Designing an antibody Fv against a Hymenobacter rhodanese-related sulfurtransferase

The site on this rhodanese-related sulfurtransferase from Hymenobacter posed a problem of mixed chemistry. It consisted mostly of strands, with aromatic and aliphatic side chains interspersed among glycines, serines and a few charged residues. A binder had to cover the nonpolar surface without stranding the polar groups away from water or a partner. All structures and binding outcomes here were in silico predictions, drawn from a model's assessment of the interface.

Target sequence: MEILAWLQAWYVARCDGEWEFREGIKLLSVSNPGWSVEINVSDTPLEDARIPLTQFHQSATDWYGYFLEDALFVGSGDPAKLEIILQVFRSLIEDSLPVASSATGS

Starting Fv: VH: EVKLQESGPGLVAPSQSLSITCTVSGFSLTDFYVNWVRQPPGKGLEWLGMINVDGDTYYNSALKSRLSISKDNSKSQVFLKMNSLQTDDTARYYCARIEIVFFRDKSDYWGQGTSVTVSS VL: DIELTQSPASLAVSLGQRATISCRASKSVILYGVNALFWYQQKPGQPPKLLIYLATYRDSGVPDRFWGSGSGTDFTLNIHPVEEEDAATYYCQHSDSTPSTFGAGTKLEIK

Backbone model:
Amino acid sequence: MEILAWLQAWYVARCDGEWEFREGIKLLSVSNPGWSVEINVSDTPLEDARIPLTQFHQSATDWYGYFLEDALFVGSGDPAKLEIILQVFRSLIEDSLPVASSATGS
Amino acid sequence: EVKLQESGPGLVAPSQSLSITCTVSGFSLTDFYVNWVRQPPGKGLEWLGMINVDGDTYYNSALKSRLSISKDNSKSQVFLKMNSLQTDDTARYYCARIEIVFFRDKSDYWGQGTSVTVSS
Amino acid sequence: DIELTQSPASLAVSLGQRATISCRASKSVILYGVNALFWYQQKPGQPPKLLIYLATYRDSGVPDRFWGSGSGTDFTLNIHPVEEEDAATYYCQHSDSTPSTFGAGTKLEIK
């Protein structure tokens, strides 16, 4: 499934009349330039999860990073990194599903 | 190994111009930004300005009319020029490398600084 | 224009005890989900050394006895246990691609 279609399906599944009023997903272009991503994971298996700041930096034009804290997934990156950040988020969600830990999670 | 080294005139007369060269190695000026910071004797740190990978410059607003930052990527050098020196411009002048982290400027490596005295 | 106020201006702490240094910003430094707040250590005759970035993350090679906390406008740098080599001046900084600001510094002495 393409990442945009996956994100939309995930968002639809989160909407319950309350979650979406807590600023569920924010995707912003930033003037530096680049992308800022904030996704509310309250009421999900990730609500109490913590991921320390994880960074990938090759240069001022080739970088991204993310963390998870206080029920908020936060990512940012250069202009070419939006999809990679969203794929990280997808992987975290799919790995959090209550299934046996055999070769494939999703 | 990442290194930055400042080279300047040491002693300058009031009203003259200051020129300092920051020579970098272990990284490319096309990949990292560079900060300029000064510290008067016995006092705190003062940000002067920075230059990004595209050569765009940003300055401390109180000093902007007197400051000019430029670079030569092929020589791995960043240049600070300050005009109309006064005795209160006496300080140690530093350059520092900037790594971008979540759109913020992390000054991760610093030169040893070069001392500039403006005689009264 | 963000102003940073550090307190105290100096403190003396016994070996093995906790040192706590405060930095207050005149307005929130949160932008795009992170606090644009940094801590530096400067020993006499040396350049500043980065300790903490984005308020709470230790730079590479910084010992676990240093940690930052706080968010928005109120920040602390903690040192526990204090060791002899920690005698230095500590600066907070707000930094992005616009004008940067340093606090006035806090001098730590070992008594």

Binder residues carry H: for the heavy chain or L: for the light chain, target residues have no prefix, and numbering is sequential along each chain. At the start, CDR-H3 laid H:Phe102 and H:Phe103 across the strands, CDR-H1 met the stretch from His57 to Ala60, and the light chain reached Val30, Glu38, Leu53 and Phe67. Each trial edited the best design so far, called the incumbent.

Trial 1 made H:Asp31Glu, L:Leu54Met and L:Tyr57Gly, and the variant was predicted to bind far less tightly than the incumbent. H:Asp31, in CDR-H1, had rested against Ser59 and shared a backbone hydrogen bond with Ala60. In CDR-L2, L:Tyr57 had covered Leu53, which L:Leu54 only grazed. The variant could not be placed reliably on the target. Glycine would have removed the ring covering Leu53, but its effect could not be separated from the other edits.

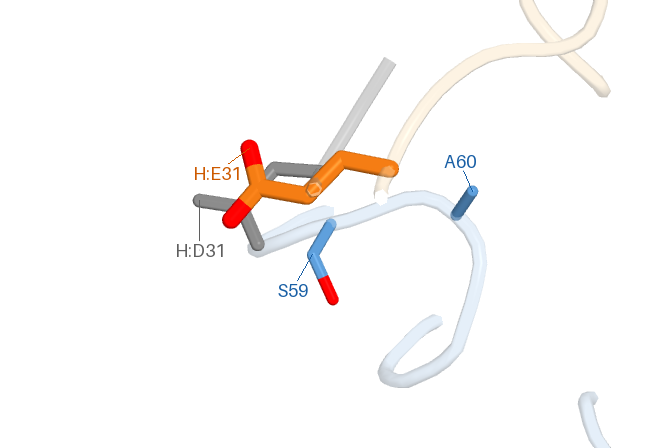
H:Asp31Glu is shown beside Ser59 and Ala60, with the old side chain in gray, the new one in orange and target residues in blue. These views use one predicted model apiece and draw its polar contacts as dashes; only those that persist from model to model count as bonds in the text.

Trial 2 combined H:Phe32Tyr, L:Tyr32Phe and L:Tyr57Arg, and modelling suggested much poorer binding. H:Phe32 had lain against His57, L:Tyr32 of CDR-L1 against Leu28, Val30 and Ser36, and L:Tyr57 against Leu53. No dependable complex emerged. Two edits merely added or removed a hydroxyl, so the charge introduced beside nonpolar Leu53 was a plausible cause, though an unproven one.

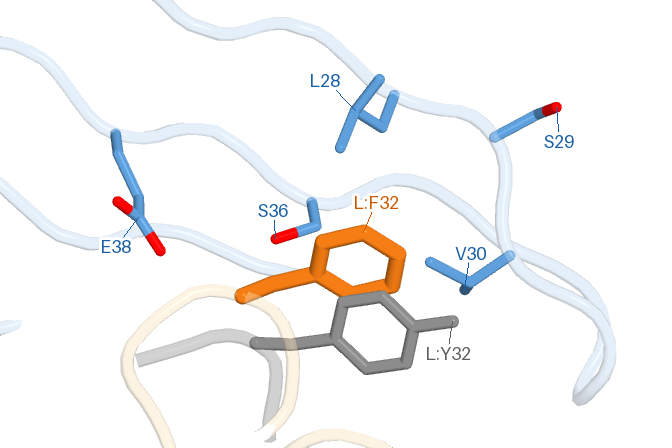
L:Tyr32Phe is shown with Leu28, Ser29, Val30, Ser36 and Glu38.

In trial 3, H:Phe102His with L:Tyr57Met fell far short of the incumbent in predicted binding. H:Phe102 had spanned Leu53, Gly65, Tyr66, Phe67, Val74, Gly75 and Ser76, a patch where the glycines left room for a ring to approach the backbone. The variant's placement was uncertain. A smaller, more polar histidine may have suited that patch poorly, although L:Tyr57 also lost its ring over Leu53.

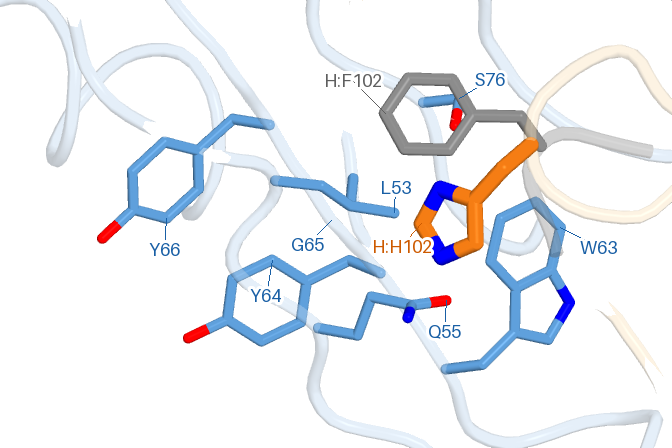
H:Phe102His is shown among Leu53, Trp63, Gly65, Tyr66 and Ser76.

Trial 4 set H:Glu99Lys and L:Gly33Arg against the incumbent, and computed binding was superior. In CDR-H3, H:Lys99 lay against His57 as the glutamate had. In CDR-L1, L:Gly33 had offered Glu38 only a backbone hydrogen bond, whereas arginine formed a salt bridge with it and reached Leu72 and Val74. Those gains plausibly outweighed the nearby positive charge of Lys26 and the loss of L:Tyr32's contact with Leu28, though the lysine may also have contributed. Both edits were carried forward.

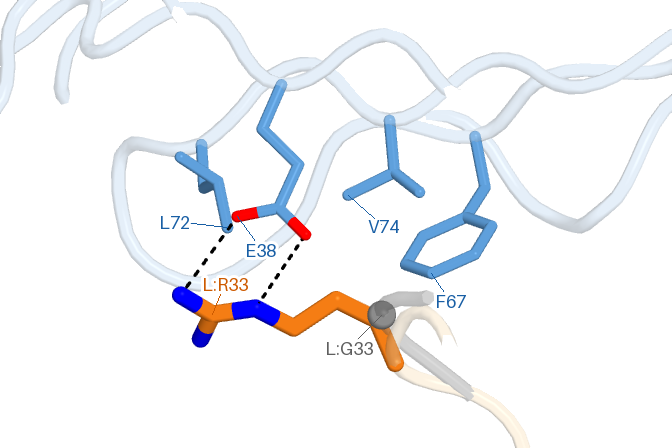
L:Gly33Arg is shown with Glu38, Phe67, Leu72 and Val74.

For trial 5, with H:Asp31Thr, H:Ile100Tyr and L:Tyr57Ser, the prediction was far worse. In the incumbent, H:Ile100 of CDR-H3 touched Ala60 and Trp63 and made a backbone hydrogen bond to His57. No credible bound arrangement was found for the variant. Tyrosine may have crowded that space, while serine offered Leu53 little cover and threonine changed the side chain beside Ser59.

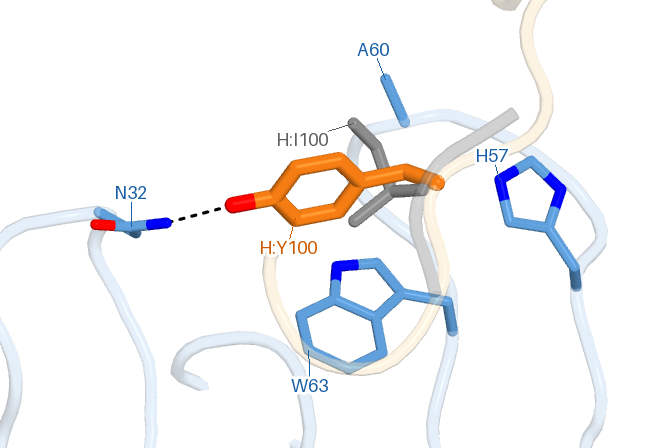
H:Ile100Tyr is shown with Asn32, His57, Ala60 and Trp63.

Trial 6 made H:Val101Ile and H:Phe102Trp, and the variant was expected to bind about as tightly as the incumbent. Within CDR-H3, isoleucine kept the valine's contact with Gln55, and tryptophan covered the same residues as phenylalanine, although L:Tyr53 lost touch with Leu53. The patch apparently had room for a larger aromatic ring, but the pair brought no net gain and was not kept.

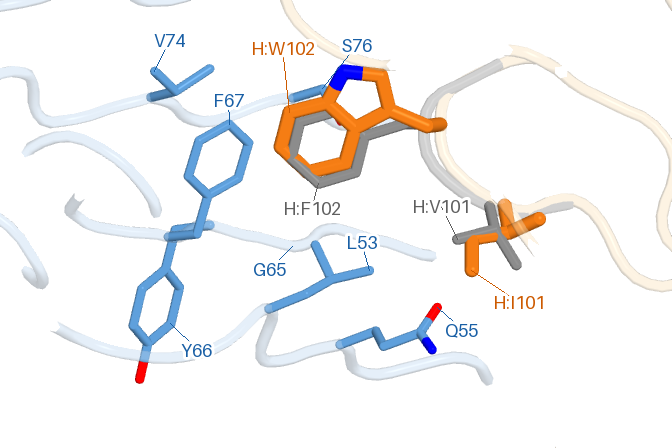
H:Phe102Trp and H:Val101Ile are shown with Leu53, Gln55, Gly65, Phe67 and Ser76.

Trial 7 paired H:Lys99Asn with H:Phe103Leu, and the calculation pointed to poorer binding. H:Phe103 had contacted Val30, Asn32, Gly34, Trp35, Trp63 and Ser76. Leucine kept Val30, Trp63 and Ser76 and made a backbone hydrogen bond to Asn32, but no longer reached Gly34 or Trp35. H:Asn99 only brushed His57, Ser59 and Ala60. Nearby, H:Phe32 shifted from His57 to Ser59 and H:Val53 met Thr61, while H:Val101 left Gln55 and L:Tyr53 left Leu53. Together, the smaller side chains seemed to have loosened the fit of CDR-H3.

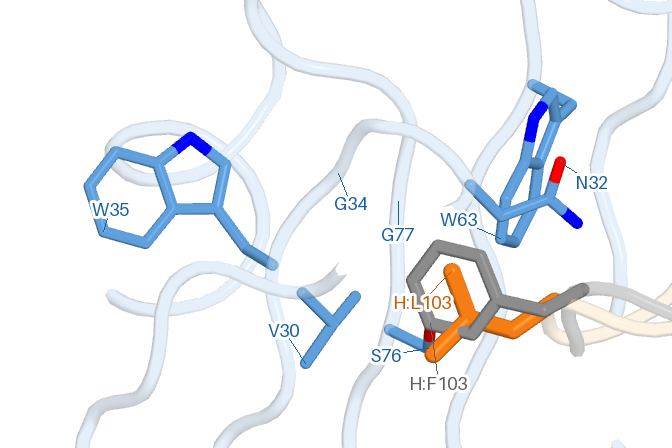
H:Phe103Leu is shown among Val30, Asn32, Gly34, Trp35, Trp63 and Ser76.

In trial 8, H:Phe102Val with L:Tyr32Gly was predicted to underperform the incumbent by a wide margin. The edits removed one ring from the patch around Gly65 and another from Val30 and Ser36, and left no trustworthy bound structure. Short, branched valine and bare glycine probably could not replace so much surface, though either loss might have dominated.

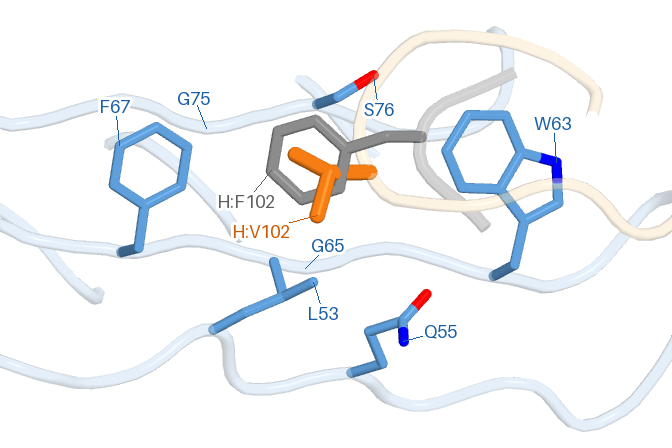
H:Phe102Val is shown with Leu53, Gly65, Phe67, Gly75 and Ser76.

Trial 9 compared H:Asp31Ile and L:Leu54Ala with the incumbent, and modelled binding was greatly inferior. The new contacts could not be established. Since L:Leu54 had scarcely reached Leu53, suspicion fell on placing a branched, nonpolar side chain beside Ser59 and the backbone bond to Ala60. The alanine could also have weakened the support of CDR-L2.

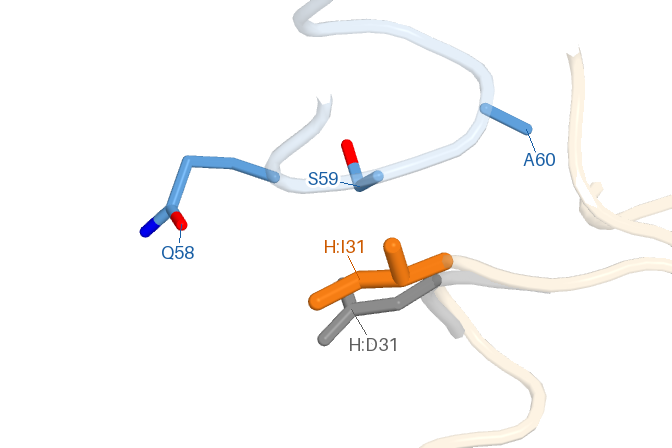
H:Asp31Ile is shown near Gln58, Ser59 and Ala60, with the variant laid onto the earlier design's pose.

Trial 10 made L:Tyr53Leu and L:Tyr57Phe, and the prediction was, in a word, worse. Both tyrosines, the first a framework residue, had leaned on Leu53, and both replacements still did. L:Phe57 also reached Pro52 and Phe67, L:Leu54 settled against Leu53, L:Tyr32 regained Leu28, and L:Arg33 no longer sat close to Lys26. These seemingly favorable contacts did not explain the decline.

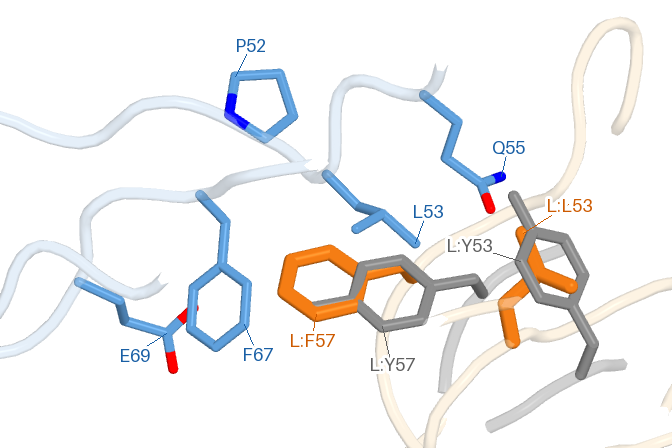
L:Tyr57Phe and L:Tyr53Leu are shown with Pro52, Leu53, Gln55, Phe67 and Glu69.

Trial 11 combined H:Phe102Leu, L:Tyr32Trp and L:Tyr53Met, giving a variant predicted to bind far more weakly than the incumbent. The original rings had covered the Gly65 patch, Val30 with Ser36, and Leu53, respectively, and the variant had no well-defined position. Leucine preserved nonpolar character without a flat face, so ring shape may have mattered, but the bulkier tryptophan and flexible methionine were also suspects.

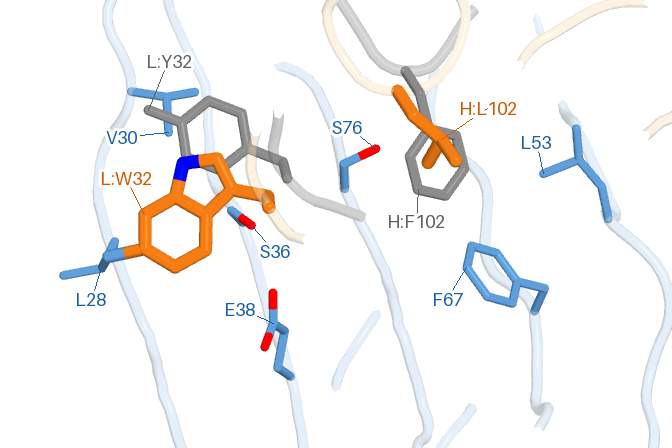
H:Phe102Leu and L:Tyr32Trp are shown with Val30, Ser36, Leu53, Phe67 and Ser76.

Trial 12 introduced H:Phe32Tyr, H:Val101Ile and L:Ala36Gly, and modelling suggested better binding. H:Tyr32 kept a ring against His57, while H:Ile101 held the contact with Gln55 and extended to Leu53. L:Ala36, in CDR-L1, made no lasting target contact, nor did the glycine, so any effect there was presumably indirect. Extra cover for Leu53 may have helped, but the isoleucine had also been present in the neutral trial 6, and no single edit could take the credit. All three were carried forward.

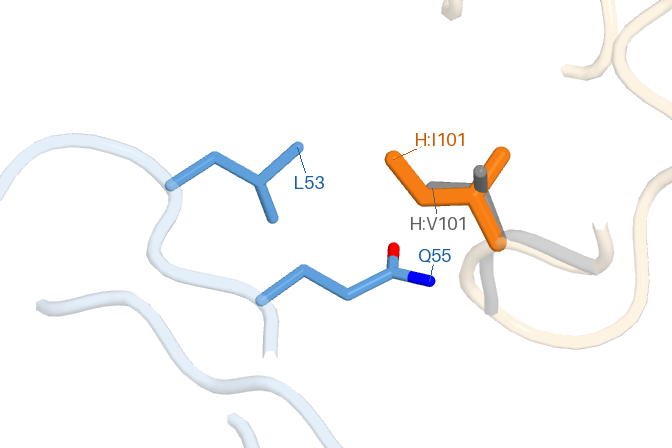
H:Val101Ile is shown with Leu53 and Gln55.

In trial 13, H:Asp31Ile with H:Phe102Tyr trailed far behind the incumbent in computed binding. H:Asp31 had still met Ser59 and Ala60, and H:Phe102 had by then centered on Leu53, Gly65, Tyr66, Phe67 and Ser76. The variant's contacts were unresolved. Burying a tyrosine hydroxyl could have been costly, but H:Asp31Ile had already appeared in one large decline, leaving the case against tyrosine open.

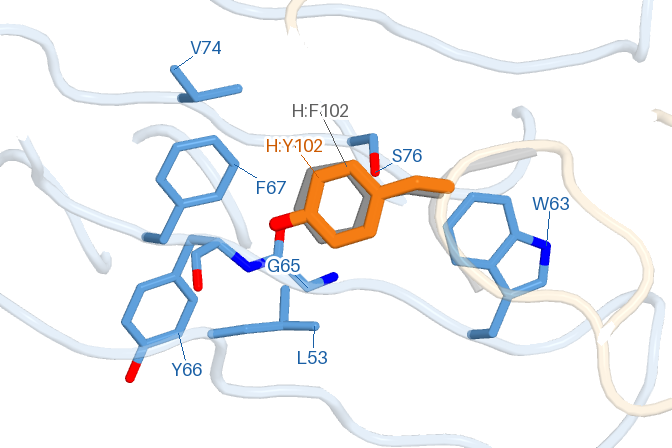
H:Phe102Tyr is shown among Leu53, Gly65, Tyr66, Phe67 and Ser76.

Trial 14 set H:Asp31Glu, H:Tyr32Phe and L:Tyr32Phe against the incumbent, and predicted binding was inferior. Glutamate retained Ser59 and the backbone bond to Ala60, H:Phe32 stayed on His57, and L:Phe32 stayed on Val30 and Ser36. H:Ile100 even recovered a backbone hydrogen bond to His57. The contacts did not reveal why a longer acid and two missing hydroxyls together did harm.

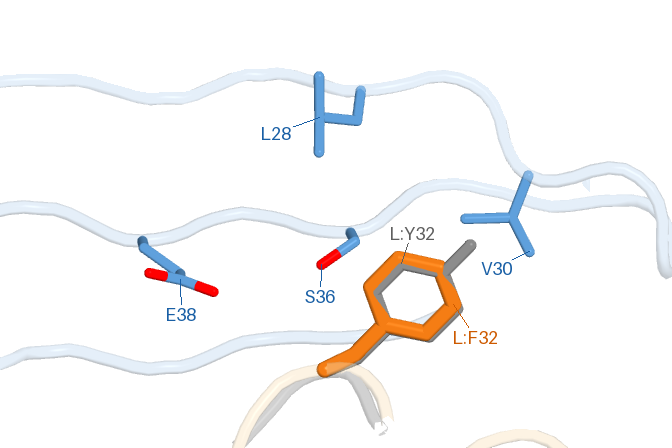
L:Tyr32Phe is shown with Leu28, Val30, Ser36 and Glu38.

Trial 15 paired H:Phe102Ser with L:Ser97Ile, and the predicted result was far worse. L:Ser97, in CDR-L3, had only skimmed Asn32, whereas H:Phe102 had covered the strands around Gly65. No reliable complex was obtained. Trading that ring for a small polar group seemed the likelier cause, although the edits were not tested apart.

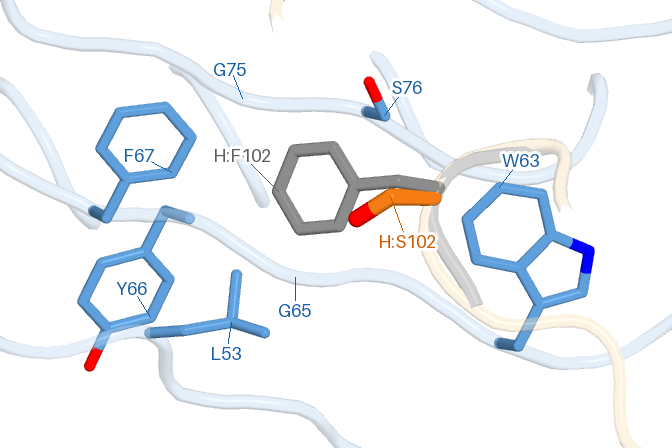
H:Phe102Ser is shown with Leu53, Gly65, Tyr66, Phe67 and Ser76, with the variant laid onto the earlier design's pose.

The best design overall came from trial 12 and carried H:Phe32Tyr, H:Glu99Lys, H:Val101Ile, L:Gly33Arg and L:Ala36Gly. Its interface was modelled with confidence, and it was predicted to bind far better than the starting Fv.

Final Fv: VH: EVKLQESGPGLVAPSQSLSITCTVSGFSLTDYYVNWVRQPPGKGLEWLGMINVDGDTYYNSALKSRLSISKDNSKSQVFLKMNSLQTDDTARYYCARIKIIFFRDKSDYWGQGTSVTVSS VL: DIELTQSPASLAVSLGQRATISCRASKSVILYRVNGLFWYQQKPGQPPKLLIYLATYRDSGVPDRFWGSGSGTDFTLNIHPVEEEDAATYYCQHSDSTPSTFGAGTKLEIK

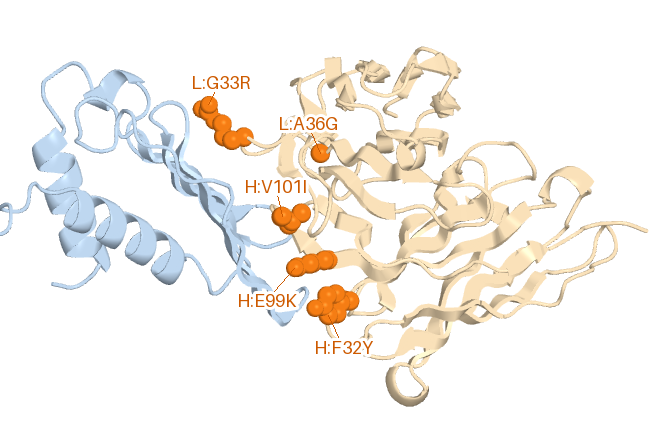
The whole final complex is shown with the target in pale blue, the binder in pale orange and the side chains that differ from the start as orange spheres.

The predictions favored an aromatic core in CDR-H3: a flat, largely nonpolar ring at H:102 over Gly65 and its neighbors, either phenylalanine or possibly tryptophan, and phenylalanine at H:103 against Val30, Trp35 and Trp63. Around that core they favored aliphatic H:Ile100 and H:Ile101, an arginine at L:33 able to pair with Glu38, and H:Tyr32 and H:Lys99 beside His57. At the edges, the preferred designs kept H:Asp31 at Ser59 and Ala60, L:Tyr32 over Val30, and L:Tyr53 and L:Tyr57 on Leu53.

The predictions disfavored variants that put small, aliphatic or more polar residues in place of the CDR-H3 rings, replaced H:Asp31, or exchanged those light-chain tyrosines, even conservatively. Because every trial combined edits, each positional preference remained an inference. Overall, the favored binder kept its rings on the strands and added charge pairing and modest nonpolar reach at their margins.